Interviewer: The target is the bacterial addiction module toxin RelE: MQTVIETEEYLKDAKRVGLSEQERMSIVEYFARHPDAGDEIQGTGGARKVRFAGKGKGKRGGYRVITFFSGTDIPVFLLNVFAKNERIDLSQAERNELKVILGTLAAAYRRKRAR

The starting design is a 77-residue minibinder: MVEYKEYRPKSLKELVELFEKAERVFLSRDGYLFFDMPDEIPIKVRIRGYPPDEPVNPEIKVYSEEEIEEYFRRRRQ

A model of the two together, with the target as the first chain:
């Protein structure tokens, strides 16, 4: 199972969306088992999007989780979460910026981790 | 006793800046990232997520609090 890190932005989003602690734990456990899940967001260098059902309801859209998966040697990062009624359209400029940031994160983590 | 500065990055960009500035980074079993900073006391960042005390991908190294404290103690010598 993979290490999963909830970023501060993700935690703020989770509170805004109203995810319960149990829902947060379920999402973390899901990505620990399926670190490369979801559809890659083109031009971002590894950001992915996965849809999850809301509180206790079926799999009909509840929220969408944005993650970063770069490989098995780096933790999966949970970047953001949005409710189904929130619009998530990244411009090409935003995708390019994300690609730079995520590429830098992956390179820095690999270079700076203690062995 | 090793002194740490606890810091909470407010954005992904701030987190990445810590990774870039640090000389080494440790993922601790108790749920922290520890950053070995040049010319500063070490910074620790609370992480949340899948706890490192379970079996993880062997390519991701996780350290005990004692191992990390020993590393930083030796650097002060």
């Amino acid at each position: 199972m993979q290490t999963v890190i909830e970023t501060e932005e993700y935690l703020k989003d989770a509170k805004r969306v109203g995810l319960s602690e149990q829902e947060r734990m379920s999402i973390v456990e899901y990505f620990a088992r399926h670190p490369d899940a979801g559809d890659e967001i083109q031009g971002t260098g590894g950001a992915r999007k996965v849809r999850f059902a809301g509180k206790g309801k079926g799999k009909r859209g509840g929220y969408r989780v944005i993650t970063f998966f770069s490989g098995t040697d780096i933790p999966v990062f949970l970047l953001n979460v949005f409710a189904k009624n929130e619009r998530i359209d990244l411009s090409q400029a935003e995708r390019n910026e994300l690609k730079v940031i995520l590429g830098t994160l992956a390179a820095a983590y690999r270079r700076k981790r203690a062995r | 006793m090793v002194e740490y500065k606890e810091y909470r990055p407010k954005s992904l960009k701030e987190l990445v800046e810590l990774f870039e500035k640090a000389e080494r980074v440790f993922l601790s079993r108790d749920g922290y990232l520890f950053f070995d900073m040049p010319d500063e006391i070490p910074i620790k960042v609370r992480i949340r997520g899948y706890p490192p005390d379970e079996p993880v991908n062997p390519e991701i190294k996780v350290y005990s609090e004692e191992e990390i404290e020993e590393y930083f103690r030796r650097r002060r010598q």

Where do they meet?

Designer: The binder's first helix lies against the target helix carrying Ile101, Leu105 and Tyr109. Its first strand pairs with the target's tail at Lys112 and Ala114, while its loops reach the target's opening residues and the Thr72 to Pro75 loop. All structures and binding effects here are computed, so however believable, they are unmeasured.

Interviewer: What does R8N do, in a binder loop?

Designer: Predicted binding is essentially unchanged. Arg8 forms a salt bridge with the target's Glu8, which the shorter, neutral asparagine only grazes. That charge pair appears dispensable, and the starting design remains the current lead.

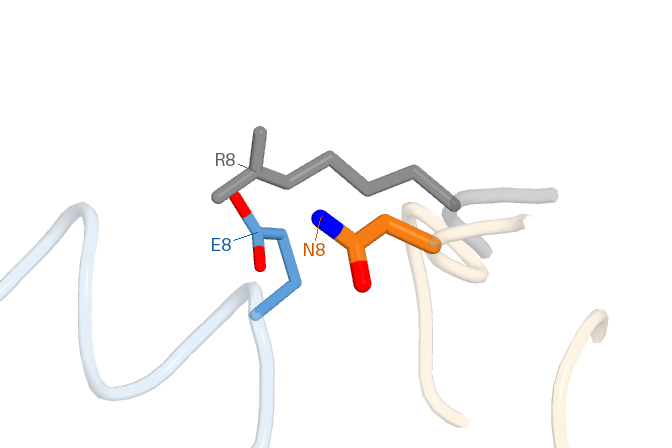
R8N beside the target's Glu8, with the old side chain gray, the new one orange and target residues blue. The close-ups each come from a single predicted structure, whose polar contacts are dashed; some don't hold up in repeat predictions, and the text doesn't count them.

Interviewer: And A22G, just after the first helix?

Designer: The predicted effect is neutral. Either residue hydrogen-bonds to the target's Lys112 through its backbone, which needs no side chain.

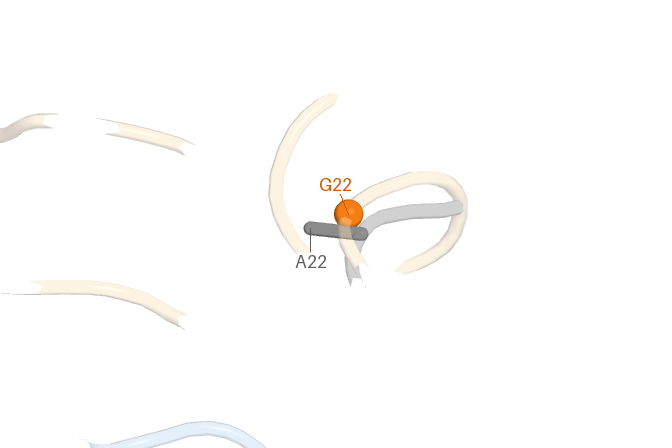
A22G, with no target residue near enough to draw.

Interviewer: What about R8Y?

Designer: It makes no real difference to predicted binding. Tyrosine gives up the salt bridge and only brushes the target's Glu8, so an aromatic ring seems to add nothing here.

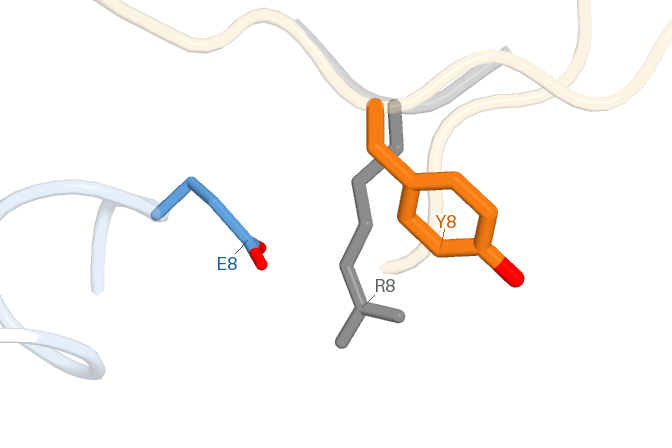
R8Y with the target's Glu8.

Interviewer: How does a candidate combining F19L, E20D and N57E fare?

Designer: Predicted binding stays about level. Leu19 keeps the phenylalanine's contacts with the target's Ala108 and Tyr109 but loses Leu105. Asp20 trades packing on the target's Thr104 for a salt bridge to Arg111, and Glu57 loses the asparagine's hydrogen bonds to the target's Met1 and Thr72. Gains may offset losses, and none of these swaps is kept.

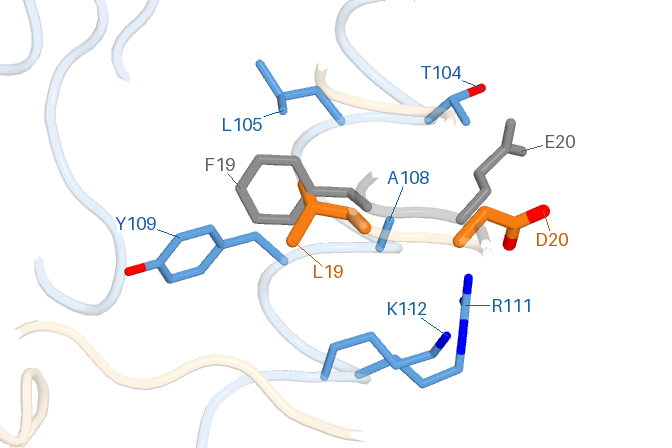
F19L and E20D near the target's Thr104, Leu105, Ala108, Tyr109 and Arg111.

Interviewer: What happens with R24E, R48P and Y63V?

Designer: Together they are predicted to impair binding severely, leaving no reliable pose. In the current lead, the binder's Arg24 and Tyr63 rest on the target's Ala114, while Arg48 pairs backbones with the target's Glu6. Proline lacks an amide hydrogen and could disrupt that pairing, but the other swaps may share the blame.

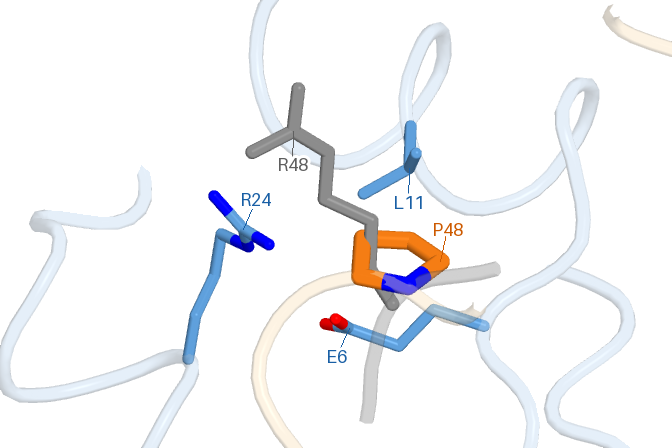
R48P with the target's Glu6, Leu11 and Arg24.

Interviewer: And L12I, in the first helix?

Designer: The predicted effect is negligible. Like leucine, isoleucine packs against the target's Leu79 and Ile101 and keeps the backbone hydrogen bond to Glu9. This greasy patch seems to accept either shape.

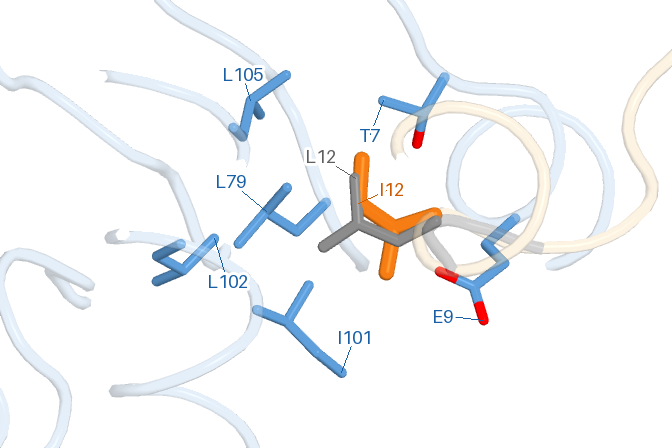
L12I among the target's Glu9, Leu79, Ile101 and Leu105.

Interviewer: Suppose L12P comes with E59R?

Designer: Predicted binding is weaker. Pro12 scarcely reaches the target residues that leucine contacts. Arg59 removes a like-charge pairing with the target's Asp73, but also loses the glutamate's hydrogen bonds to Thr72 and Asp73. Either swap could be responsible.

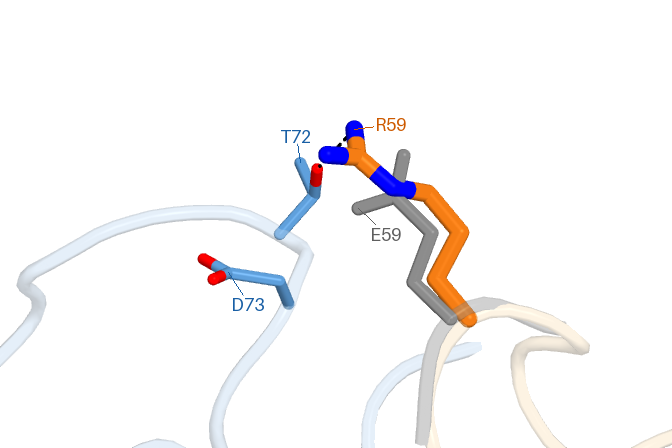
E59R beside the target's Thr72 and Asp73.

Interviewer: What does the loop swap G49N do?

Designer: It leaves predicted binding much as it is. Glycine only skims the target, and asparagine finds no lasting partner. The binder's neighboring Tyr50 loses its backbone pairing with the target's Val4, at no evident cost.

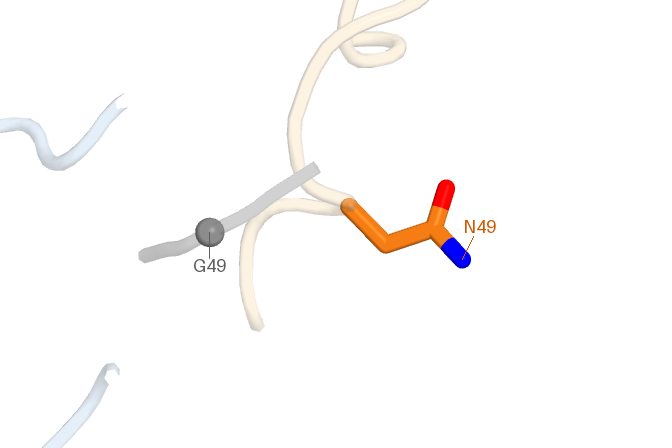
G49N, with the old binder laid onto the new pose and no target residue close enough to draw.

Interviewer: How about L12G?

Designer: The predicted effect is strongly negative, and the binder has no dependable placement. Glycine removes the side chain covering the target's Leu79 and Ile101 and may loosen the helix. Since isoleucine is tolerated, hydrophobic bulk probably matters here.

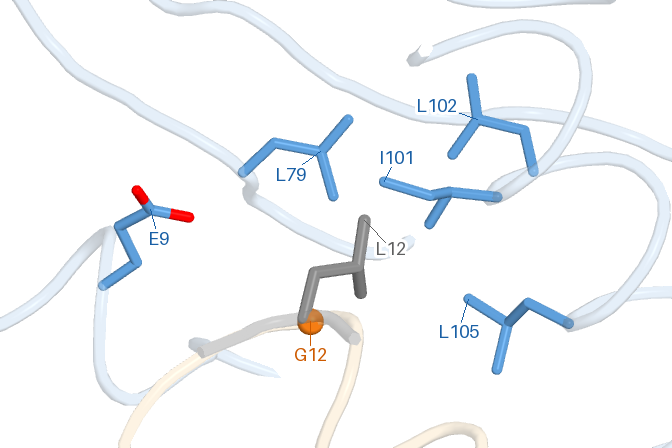
L12G with the target's Glu9, Leu79, Ile101 and Leu105.

Interviewer: And F19A, further along that helix?

Designer: Predicted binding is far weaker, with no trustworthy pose. Phe19 spans the target's Leu105, Ala108 and Tyr109. Leucine covers part of that surface in the earlier candidate, but a lone methyl group is presumably too small.

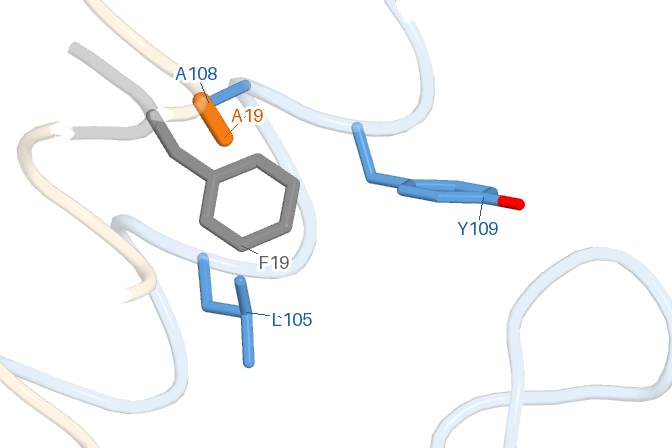
F19A facing the target's Leu105, Ala108 and Tyr109.

Interviewer: What comes of F19R with F26A?

Designer: This pair is predicted to impair binding greatly, and no convincing complex emerges. Arg19 would bring charge to a nonpolar patch near the target's Arg111 and Lys112, while Ala26 removes a ring that lies on the target's Ala114. Their effects can't be separated.

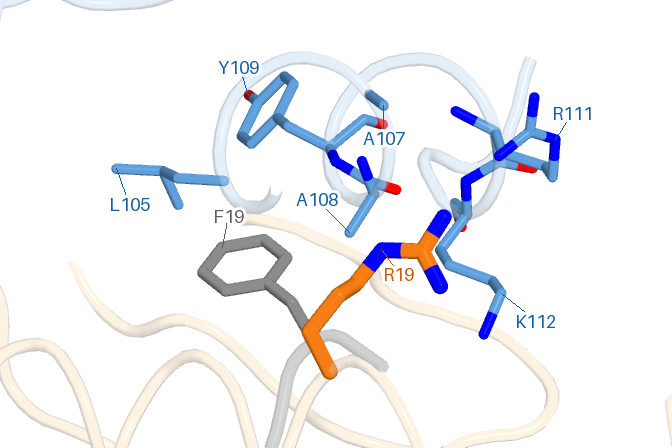
F19R laid onto the earlier design's pose, near the target's Leu105, Tyr109, Arg111 and Lys112.

Interviewer: And V25E with I60V?

Designer: The predicted effect is heavily negative, with the pose left uncertain. Val25, in the first strand, pairs backbones with the target's Lys112 and Ala114. Ile60, in a loop, touches the target's Gln2, Thr3 and Asp73 to Pro75. One swap adds charge and the other trims bulk, so this candidate alone can't assign the cause.

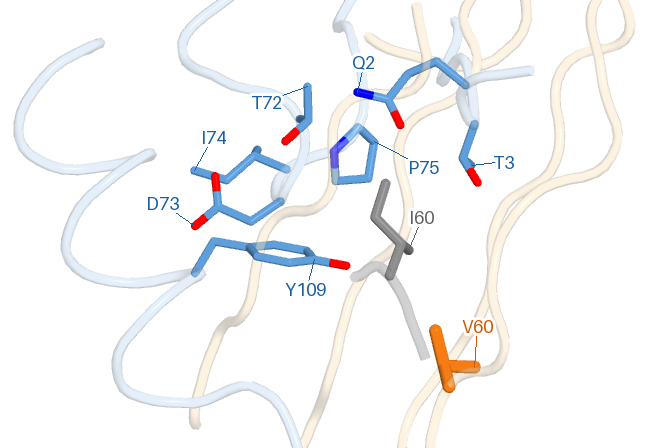
I60V laid onto the earlier design's pose, near the target's Thr3, Asp73, Ile74 and Pro75.

Interviewer: What does V25E do alone?

Designer: Predicted binding is much weaker, again without a credible pose. So this swap suffices, and I60V's own effect remains unknown. Valine favors strands and packs against the target's Lys112. Glutamate might seem a good partner for lysine, but it probably buries a charge or unsettles the strand pairing.

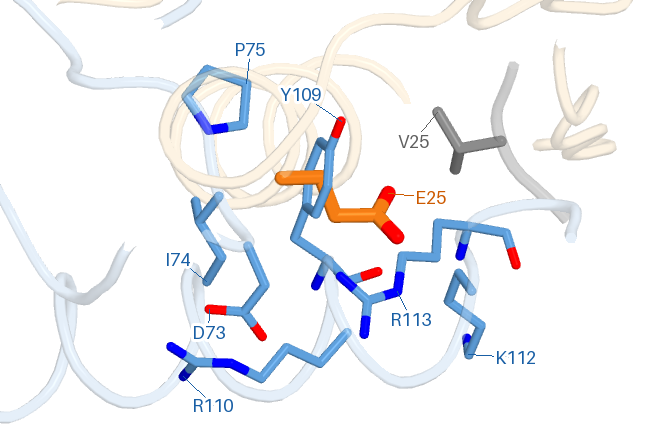
V25E laid onto the earlier design's pose, near the target's Pro75, Tyr109, Lys112 and Arg113.

Interviewer: What about L27Y, on the same strand?

Designer: It is predicted to impair binding. Tyrosine still packs on the target's Thr3, but the binder's Arg48 loses its backbone pairing with the target's Glu6. The larger ring may nudge that loop out of position.

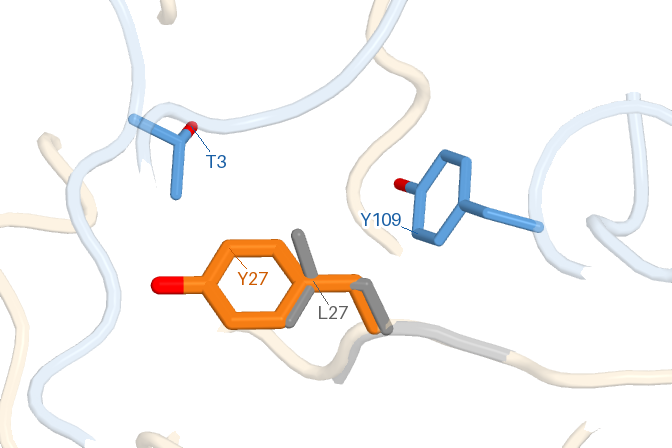
L27Y with the target's Thr3 and Tyr109.

Interviewer: How do the loop swaps P51V and N57S fare together?

Designer: Predicted binding is far stronger, and this candidate becomes the current lead. The contacts don't readily explain it. Val51 just grazes the target's Thr3, where proline has no stable contact, and Ser57 gives up the asparagine's hydrogen bonds to the target's Met1 and Thr72. Elsewhere, the binder's Lys13 gains packing on the target's Ile101. The loop may settle more comfortably, but neither swap can be credited alone.

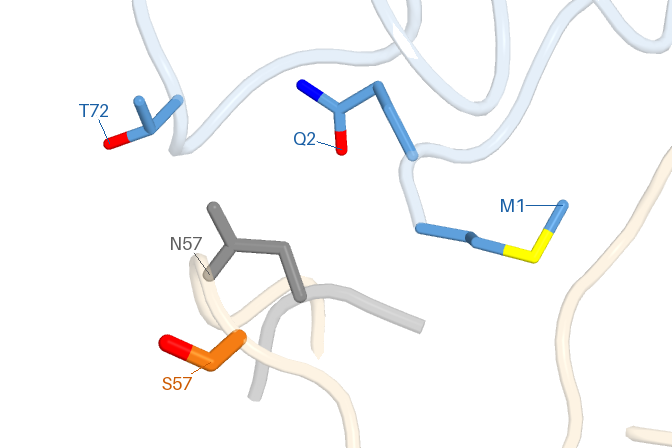
N57S near the target's Met1, Gln2 and Thr72.

Interviewer: On that background, what about R24V, R48Y and Y63F?

Designer: The trio is predicted to improve binding and joins the current lead. Val24 and Phe63 still rest on the target's Ala114, though Phe63 loses the tyrosine's hydrogen bond to Arg115. Unlike proline, Tyr48 can keep the backbone pairing with the target's Glu6, and it still packs on Leu11. With no new contacts, the cause is unclear. Shedding two arginines near a target rich in basic residues might help.

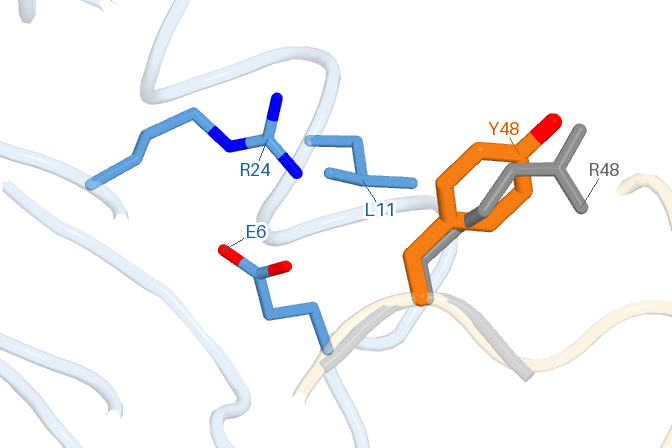
R48Y with the target's Glu6, Leu11 and Arg24.

Interviewer: And K10A with E23V?

Designer: The predicted effect is about neutral, so neither is kept. Before and after, binder position 10 only brushes the target's Glu8 and Lys12, and position 23 its Lys112. Both seem peripheral.

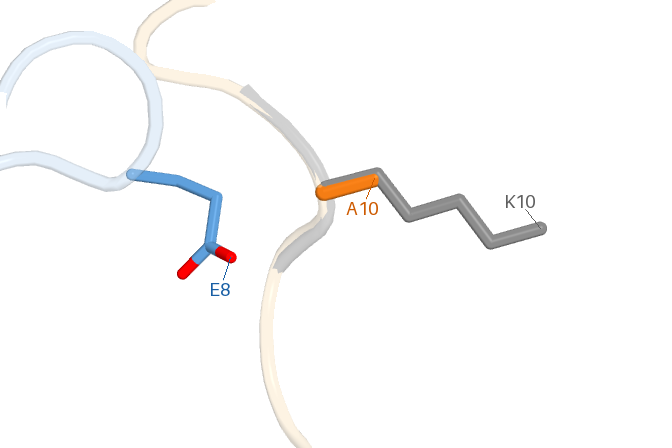
K10A near the target's Glu8.

Interviewer: What does I60L do?

Designer: The predicted effect is positive, and the swap is carried forward. Leucine keeps isoleucine's packing on the target's Asp73, Ile74 and Pro75 and also reaches Tyr109. Branching further from the backbone probably lets it fill that space better. The binder's Leu12 and Val16 also pick up the target's Ile101, though they do so in the previous candidate without benefit.

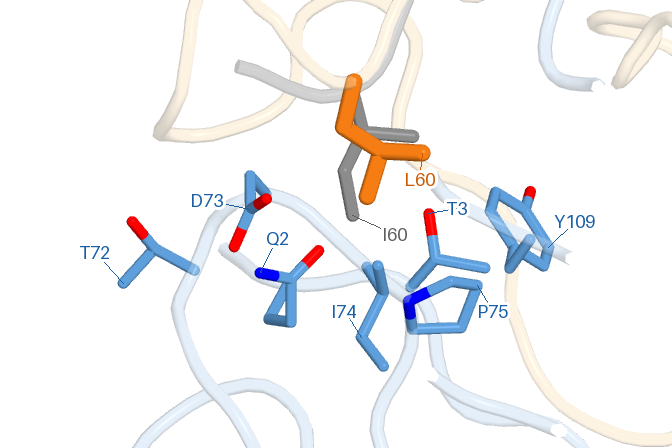
I60L among the target's Asp73, Ile74, Pro75 and Tyr109.

Interviewer: Which design comes out best overall?

Designer: The one carrying R24V, R48Y, P51V, N57S, I60L and Y63F. Its predicted binding is far stronger than the starting design's, and its interface is modelled with confidence. Its sequence is: MVEYKEYRPKSLKELVELFEKAEVVFLSRDGYLFFDMPDEIPIKVRIYGYVPDEPVSPELKVFSEEEIEEYFRRRRQ

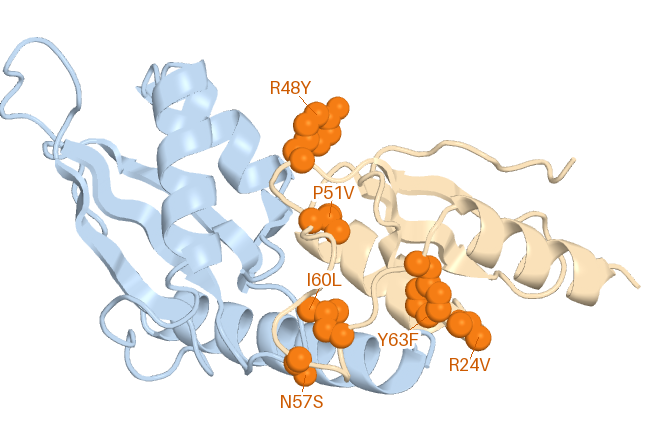
The final complex, with the target pale blue, the binder pale orange and the changed side chains as orange spheres.

Interviewer: So what does this target want from a binder?

Designer: The predictions favor nonpolar packing supported by backbone pairing. On the binder's first helix, they favor leucine or isoleucine at 12, facing the target's Ile101, and a large hydrophobe at 19, facing Ala108 and Tyr109. They favor valine at 25, where the strand pairs with the target's tail, and leucine at 60, between the target's Pro75 loop and Tyr109. Binder position 48 appears to need a backbone able to pair with the target's Glu6. Val51 with Ser57, and Val24 with Tyr48 and Phe63, are supported only as sets, while the salt bridge at position 8 looks optional.

They argue against glycine at 12, alanine at 19, glutamate at 25 and tyrosine at 27. Proline at 12 or 48 and arginine at 19 are suspect too, though each appears only alongside other swaps.